Reading the interface between a nanobody and a PadR regulator

The starting design is a 116-residue nanobody set against a PadR N-terminal domain-containing transcription regulator from Actinomycetes. It lies across the target's helices and reaches onto the neighboring strands. Every structure and binding outcome here comes from computation, not measurement.

Target sequence: MTEKPRFPASWQRAVLPLLLLDQLAAGPAHGYAIAKALESRGFDPFKGATLYPALAKLESSGAVSTTWEEGQGGPGRKVYELTSSGRAELADHKRLFSDFAKLAGS

Starting nanobody: QLQLVESGGGLVQAGGSLRLSCTASGSVIFMGWFRQGPGKEREFVAYIDVFVGSPYYADSVKGRFTISRDNAKNTLYLQMNSLKSEDTAVYYCAALGADSVDWSVWGKGTRVTVSS

Modelled complex:
């Protein structure tokens, strides 16, 4: 298990769109599952007020699509899924982030 | 703590209309309506994503129910038209609060009875 990183909250908020795309590459998920997966990877817990506007922006840009999944005897949830545009954005932005990190850290 | 207060339920004849209201005491991300009919499990009726603004409806209510929101009053509405006896249920407001990542708050419910 890798040591938990301690990055500034402002950095984590800035890269949140990339983190969301990356998390959805593993498959469709609702916002609760995405939040827990990011937390388990060592990121700070995101509040709904931070997480859901970022997801909404990705939806509005066409990078993710959404459906409603009804619950079994309980509340349903909005499910997010990468589009082909979102997969392309993820690949491109992972490369750009790597280049940015080299530049900013040099 | 986020609280939800429903109102507007009552007795109405089939074919009639009712408007339900739900006022939230704090910031919300999603708000929705669910219902539980006699002897049935709670089911989804409609919800709205506060940021996107697009509503989603269960197939059983499409074309008859309209969900809307007054942001200034922090109030969710459900306009129910062409009511049927199968719409008889306790209607619950639910919300995903700004500090949560999942549905975290439910109202106490408001009863709707549709008589034939």
């Amino acid at each position: 298990m890798t040591e938990k990183p301690r990055f500034p909250a402002s950095w984590q908020r800035a890269v949140l769109p990339l983190l969301l795309l990356d998390q959805l590459a593993a498959g469709p998920a609702h916002g609760y599952a995405i939040a827990k997966a990011l937390e388990s990877r060592g990121f700070d817990p995101f509040k709904g007020a931070t997480l859901y506007p970022a997801l909404a922006k990705l939806e509005s840009s066409g990078a993710v699509s959404t459906t409603w999944e009804e619950g079994q005897g309980g509340p349903g949830r909005k499910v997010y899924e990468l589009t082909s545009s979102g997969r392309a954005e993820l690949a491109d932005h992972k490369r750009l982030f790597s280049d940015f990190a080299k530049l900013a850290g040099s | 703590q986020l609280q939800l207060v429903e109102s507007g339920g009552g007795l109405v004849q089939a074919g009639g209309s009712l408007r339900l209201s739900c006022t939230a005491s704090g910031s919300v991300i999603f708000m929705g309506w669910f219902r539980q009919g006699p002897g049935k499990e709670r089911e989804f009726v409609a919800y709205i994503d506060v940021f996107v603004g697009s509503p989603y409806y269960a197939d059983s209510v499409k074309g008859r129910f309209t969900i809307s929101r007054d942001n200034a009053k922090n109030t969710l509405y459900l306009q129910m038209n062409s009511l049927k006896s199968e719409d008889t249920a306790v209607y619950y407001c639910a919300a995903l609060g700004a500090d949560s990542v999942d549905w975290s708050v439910w109202g106490k419910g408001t009863r709707v009875t549709v008589s034939s």

Numbering runs sequentially along each chain, without an antibody scheme. Binder Ile29, Phe30 and Leu96 gather around the target's helical Tyr52, while binder Phe44, Tyr47 and Trp103 meet its strand residue Trp68. The binder loop spanning positions 98 to 103 adds backbone hydrogen bonds and salt bridges. Mutations are always in the binder, and each design is built on the running best, initially this one.

The first design combines Ala98Val, Asp99Glu and Asp102Ser. Ala98 makes backbone hydrogen bonds to target Gly48 and Ala49, Asp99 pairs with target Lys47, and Asp102 pairs with target Arg77 beside Tyr32. The mutations are predicted to make the nanobody bind worse. No reliable pose emerges, so the cause stays open.

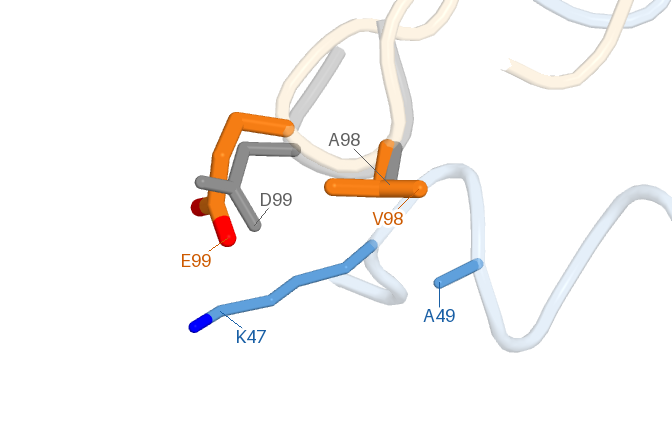
Ala98Val and Asp99Glu near target Lys47 and Ala49, with old side chains in gray, new ones in orange and target residues in blue. Only one of the repeated predictions is pictured each time, with dashes for its possible hydrogen bonds; the description keeps to bonds found in a majority of the models.

Phe51Glu and Asp102Pro replace a ring resting on target Pro53 and the acid paired with target Arg77. They are expected to lower affinity. The model cannot place this variant confidently, though a charge at a nonpolar contact or a proline constraining the loop could each be costly.

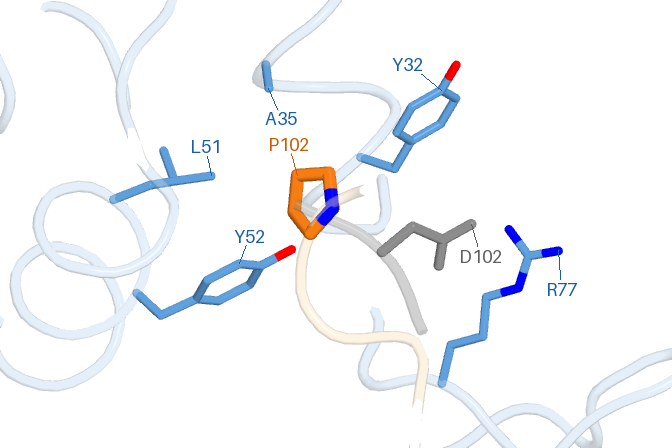
Asp102Pro with target Tyr32, Tyr52 and Arg77.

Phe30Met and Asp99Asn alter a contact with target Tyr52 and Lys78 and the salt bridge to Lys47. Their predicted effect is about neutral, and neither is kept. Methionine reaches the same partners, while asparagine only grazes target Lys47 and Gly48, suggesting that this salt bridge is dispensable.

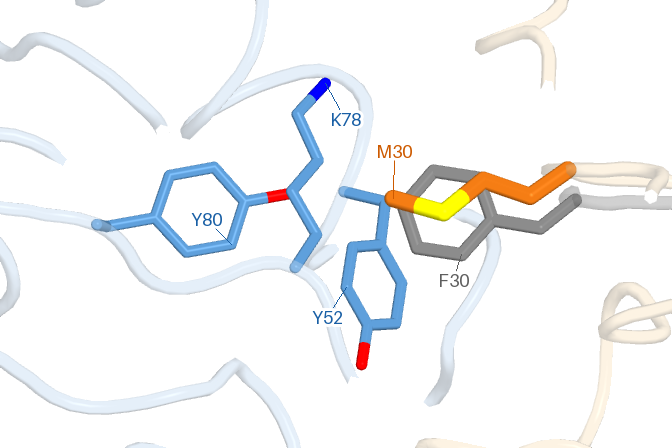
Phe30Met with target Tyr52, Lys78 and Tyr80.

Next come Val101Tyr and Trp103Leu. Val101 nestles against target Tyr32 and Ala35, with a backbone hydrogen bond to Tyr52; Trp103 touches target Trp68 and bonds to the Gly76 backbone. Computed binding deteriorates. The pose is uncertain, but tyrosine may be too large for the space valine fills.

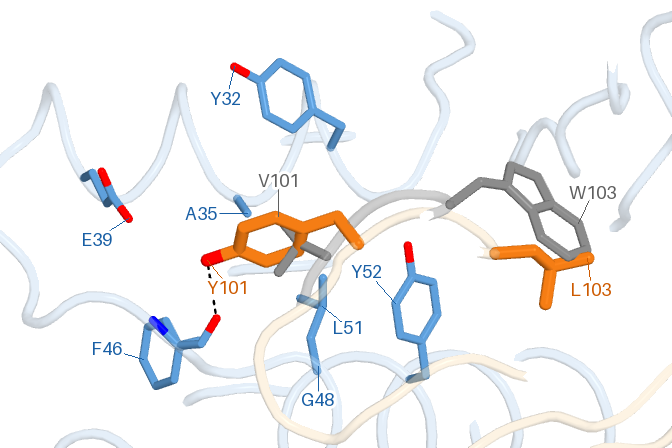
Val101Tyr and Trp103Leu with target Tyr32, Ala35, Leu51 and Tyr52.

Ile29Tyr, Phe30Gln and Leu96Ile change the residues surrounding target Tyr52, of which Ile29 also touches target Gly48. The variant is predicted to outperform the running best, and all three are carried forward. Tyr29 spreads over target Gly48, Ala49, Tyr52 and Pro53. Gln30 and Ile96 stay against target Tyr52, with the glutamine adding a hydrogen bond to target Tyr80. Broader packing and the new polar contact plausibly help, though their contributions cannot be separated.

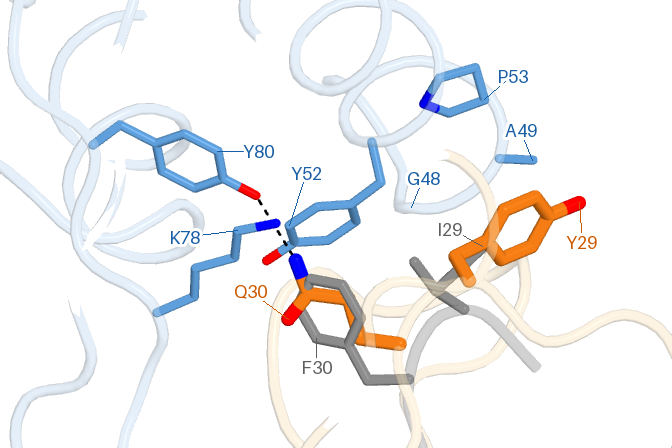
Ile29Tyr and Phe30Gln with target Ala49, Tyr52, Pro53 and Tyr80.

Tyr47Ala, Ile96Val and Ser100Trp affect, respectively, packing against target Trp68 and Lys78, packing against Tyr52, and a backbone bond to Gly48. They are predicted to make the nanobody bind far worse. With no dependable pose, we can only suspect that shrinking two contact residues while enlarging a loop residue spoils the fit.

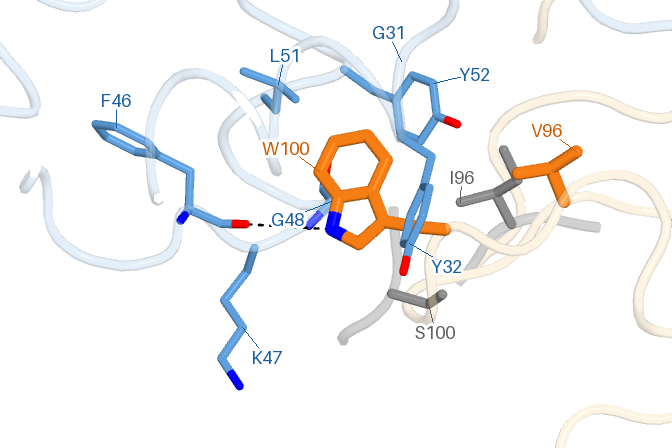
Ser100Trp and Ile96Val with target Tyr32, Lys47, Gly48 and Tyr52.

Ala98Glu and Trp103Phe replace the alanine bonded to target Gly48 and Ala49 and the ring meeting target Trp68, Pro75 and Gly76. The pair is expected to lower affinity. Glu98 touches target Ala49 without the backbone bonds, and Phe103 finds no lasting partner. Binder Val101 and Asp102 also lose some packing, so the whole loop may have shifted.

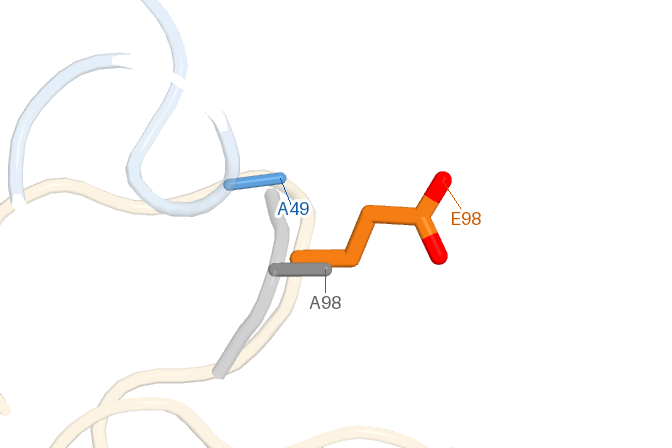
Ala98Glu beside target Ala49.

Ala98Phe, Val101Gly and Asp102Gly change that same alanine, the valine now seated among target Tyr32, Ala35, Lys47 and Leu51, and the partner of target Arg77. The predicted effect is a large reduction in binding, with no trustworthy pose. The glycines remove packing and charge and add flexibility, which may unsettle the loop.

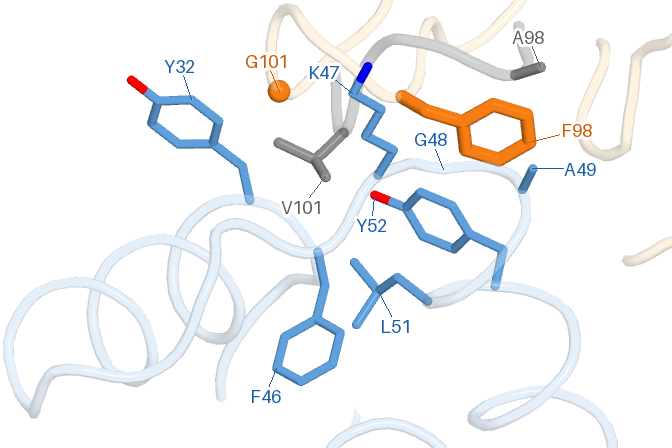
Val101Gly and Ala98Phe, laid onto the earlier design's pose, with target Tyr32, Gly48, Ala49 and Leu51.

Tyr29Ile and Gln30Met replace the ring covering target Gly48, Ala49, Tyr52 and Pro53 and the amide bonded to target Tyr80. Modelled binding falls below that of the running best. Both new residues still touch target Tyr52, but isoleucine misses Pro53 and methionine lacks the Tyr80 bond, suggesting that contact with Tyr52 is only part of their job.

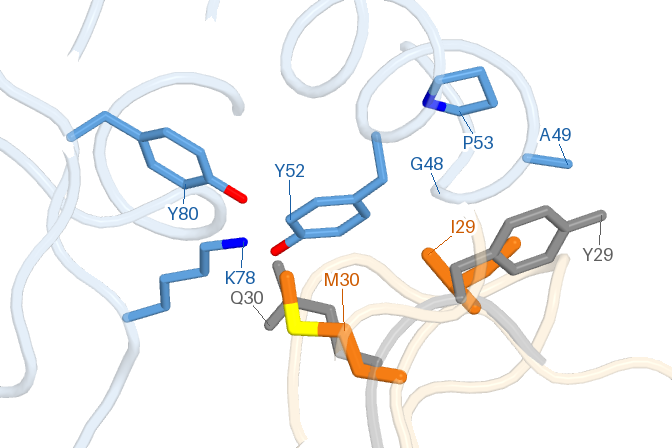
Tyr29Ile and Gln30Met with target Tyr52, Pro53 and Tyr80.

Val50Leu and Phe51Leu change a residue with no stable target contact and a ring lying on target Pro53 and Ala56. The variant is predicted to perform better and becomes the running best. Leu50 still has no partner, while Leu51 keeps both contacts and adds target Tyr52. A branched aliphatic side chain may fit this helix better than a flat ring, although Leu50 could contribute indirectly.

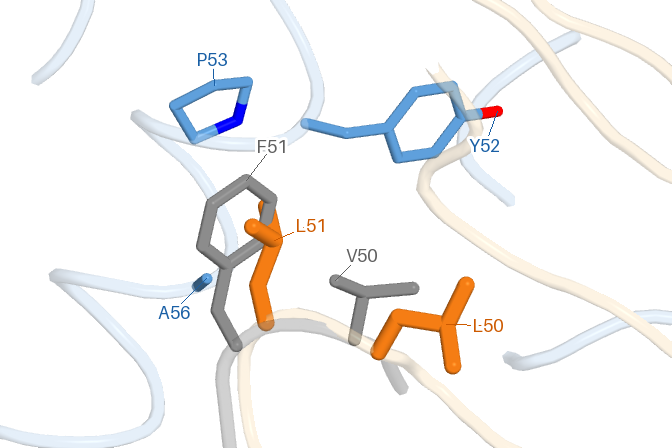
Phe51Leu and Val50Leu with target Tyr52, Pro53 and Ala56.

Consider Tyr56Leu with Ser100Asp. Tyr56 hydrogen-bonds to target Thr66 and leans on Trp68, while Ser100 bonds through its backbone to target Gly48. The mutations are predicted to make binding worse. The Trp68 and Gly48 contacts survive, but leucine has no hydroxyl to offer Thr66. That loss is a plausible cause, as is the added charge.

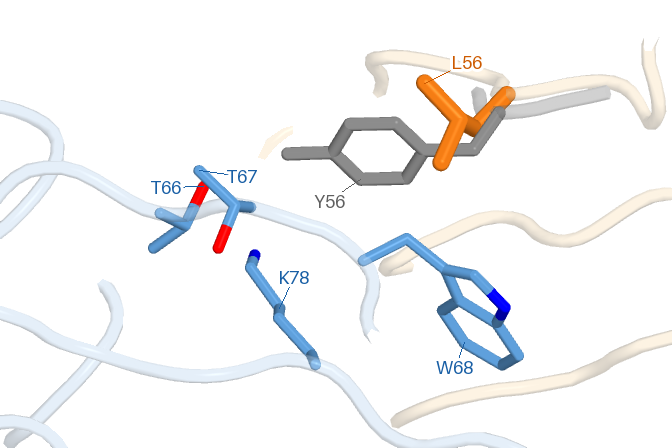
Tyr56Leu with target Thr66, Thr67, Trp68 and Lys78.

Asp102Glu alone lengthens the acid that rests on target Tyr32 and pairs with Arg77. It is expected to lower affinity. Glu102 keeps the tyrosine contact but loses the salt bridge in this model. Since the charge is unchanged, the extra methylene probably suits the local geometry less well.

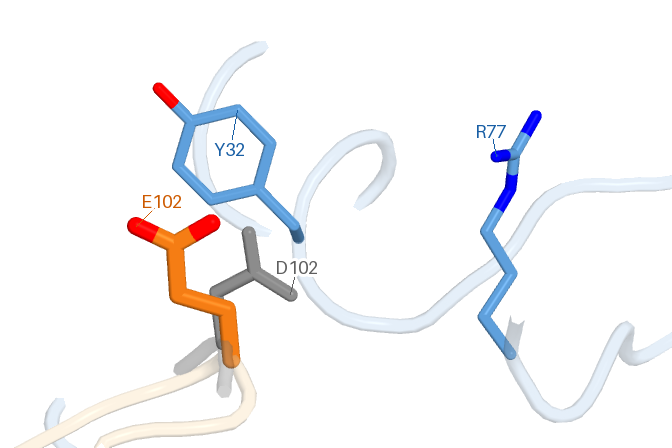
Asp102Glu with target Tyr32 and Arg77.

Gln30Asp and Val52Tyr replace the glutamine contacting target Tyr52 and Tyr80 and the valine against target Ala56 and Glu59. The computed effect is a steep reduction in binding, and the pose is unresolved. Aspartate may be too short to reach Tyr80, or the new ring may crowd the helix.

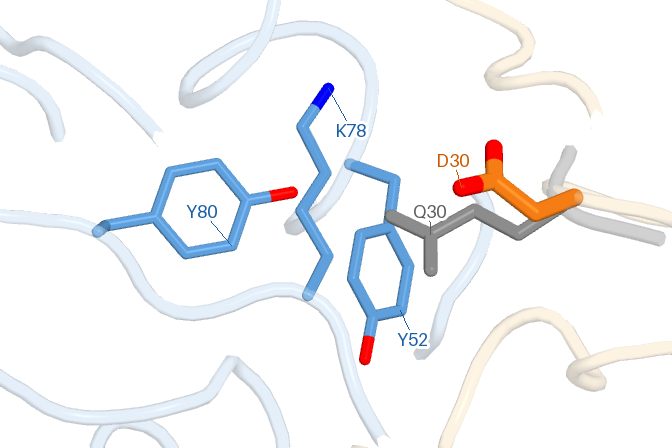
Gln30Asp, laid onto the earlier design's pose, with target Tyr52, Lys78 and Tyr80.

Tyr29Ile and Trp103Phe alter the ring spanning the target's Gly48 to Pro53 patch and the ring by target Trp68, Pro75 and Gly76. Predicted binding deteriorates. Ile29 retains only target Tyr52, Phe103 just brushes target Pro75 and Gly76, and binder Gln30 loses its bond to target Tyr80. Reduced coverage of the helix may be responsible.

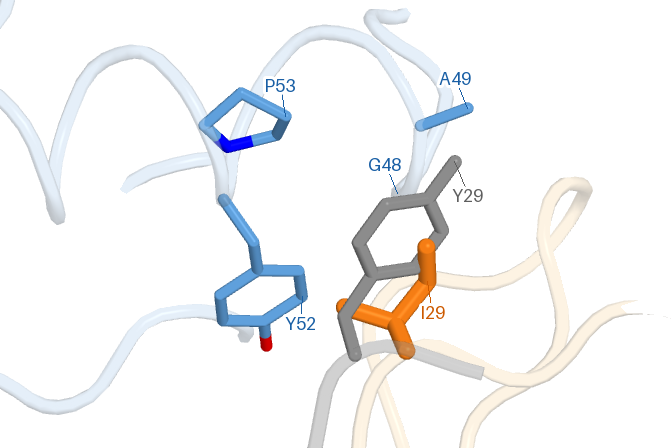
Tyr29Ile with target Gly48, Ala49, Tyr52 and Pro53.

Trp103Gln changes that tryptophan alone, with its contacts to target Trp68, Pro75 and Gly76. The variant is predicted to perform about on par with the running best and is not kept. Gln103 holds no persistent contact, and binder Tyr29 slips off target Pro53. The tryptophan's contacts thus seem expendable, hinting that the accompanying mutations mattered more in the earlier designs that replaced it.

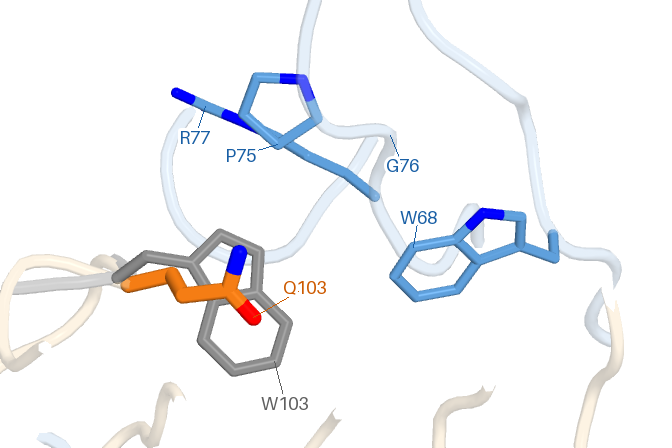
Trp103Gln with target Trp68, Pro75, Gly76 and Arg77.

Gln30Arg and Tyr56His replace the hydrogen-bond partners of target Tyr80 and Thr66. Together they are predicted to make the nanobody bind much worse. No convincing pose is available, but arginine would bring bulk and positive charge near target Lys78, and histidine has less reach than tyrosine.

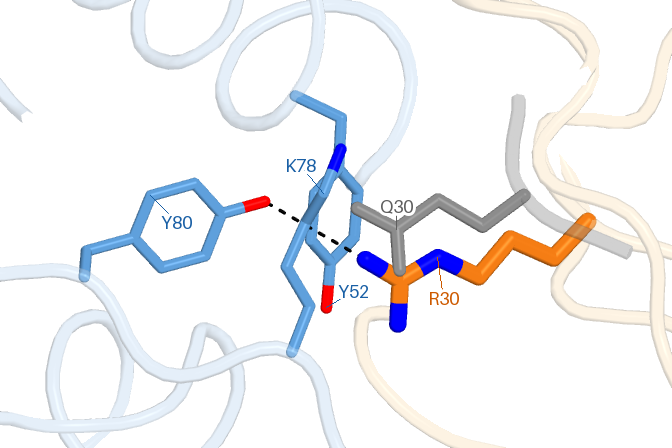
Gln30Arg with target Tyr52, Lys78 and Tyr80.

Another design joins Ile96Met, Gly97Glu and Ser100Arg. Ile96 touches target Tyr52, Gly97 skims target Gly48 and Ala49, and Ser100 bonds to that same Gly48. Affinity is expected to drop sharply. Met96 and Arg100 preserve their contacts and Glu97 makes no steady one, but binder Tyr29 and Gln30 leave target Tyr52, and the Tyr80 bond disappears. The larger side chains may push the neighboring binder loop out of place.

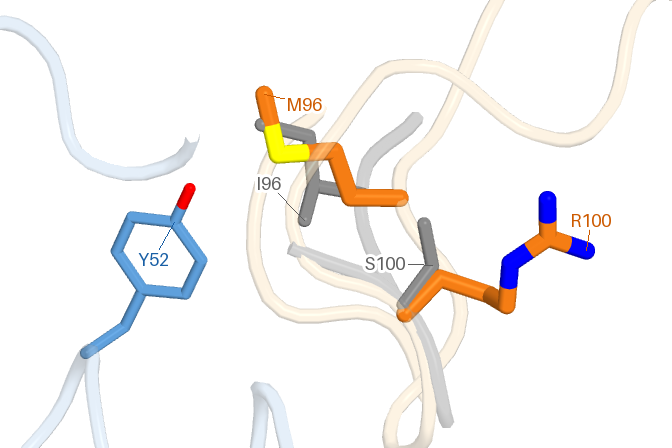
Ser100Arg and Ile96Met with target Tyr52.

Pro55Thr changes a residue with no sustained target contact. Its predicted effect on binding is an improvement, and it joins the running best. Thr55 does not engage the target either, but binder Ser54 gains a hydrogen bond to target Lys78, while binder Asp49 packs less against that lysine. Removing proline's constraint may let the backbone reposition the serine.

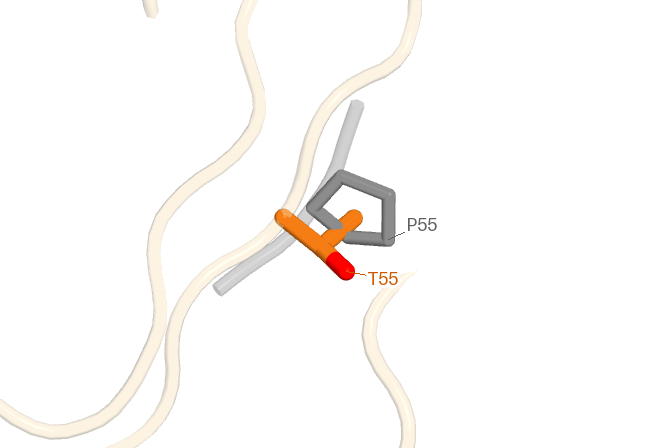
Pro55Thr, with no target residue near enough to be drawn.

Gln30Met and Asp102Glu alter the residues contacting target Tyr52 and Tyr80, and target Tyr32 and Arg77, respectively. Computed binding deteriorates greatly. Met30 lies against target Tyr52 and Lys78 without the Tyr80 bond, and binder Tyr56 loses its hold on target Thr67 and the Thr66 backbone. Yet Glu102 keeps its salt bridge here and binder Asp99 regains one with target Lys47, so the contacts only partly explain the size of the drop.

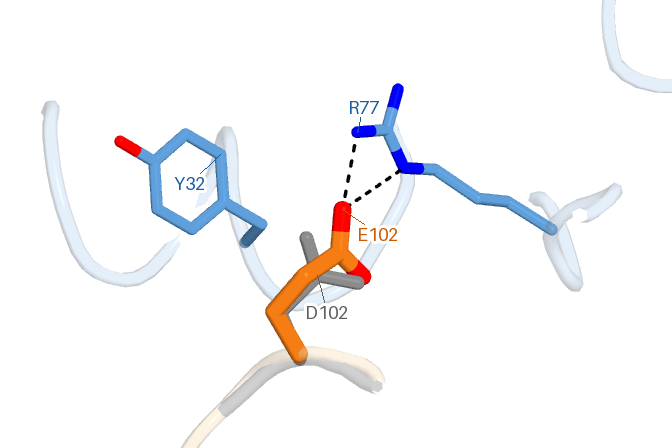
Asp102Glu beside target Tyr32 and Arg77.

The best design overall carries Ile29Tyr, Phe30Gln, Val50Leu, Phe51Leu, Pro55Thr and Leu96Ile. It is predicted to bind far better than the start, with a confidently modelled interface.

Final nanobody: QLQLVESGGGLVQAGGSLRLSCTASGSVYQMGWFRQGPGKEREFVAYIDLLVGSTYYADSVKGRFTISRDNAKNTLYLQMNSLKSEDTAVYYCAAIGADSVDWSVWGKGTRVTVSS

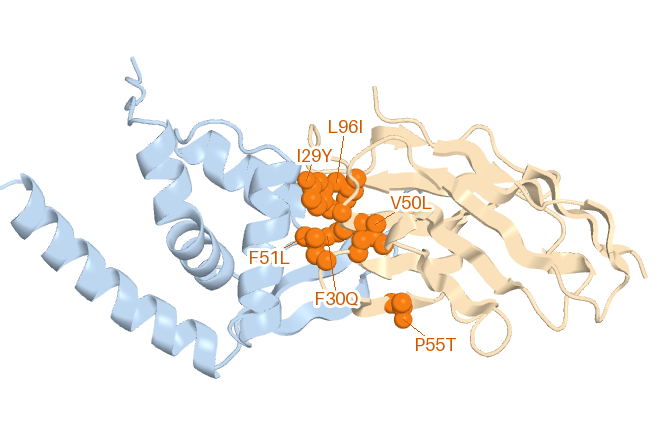
The final complex, with the target in pale blue, the binder in pale orange and side chains that differ from the start as orange spheres.

The predictions favor a binder that surrounds target Tyr52, using a broad aromatic side chain at position 29, aliphatic ones at 51 and 96, and a neutral amide at 30 that reaches target Tyr80. Along the strands, they favor binder Tyr47 and Tyr56 against target Trp68, with the latter bonded to target Thr66, and threonine at 55, which may help binder Ser54 meet target Lys78. In the binder's long loop, they favor small residues at 97, 98 and 100 beside the target backbone, a compact valine at 101, and aspartate at 102 for target Arg77. Binder positions 99 and 103 appear more tolerant.

The predictions disfavor added bulk or charge at binder positions 97, 98 and 100, a charged residue or methionine in place of Gln30, and a longer acid at 102. Most of these preferences come from mutations made together; only those at 55, 102 and 103 rest on single changes.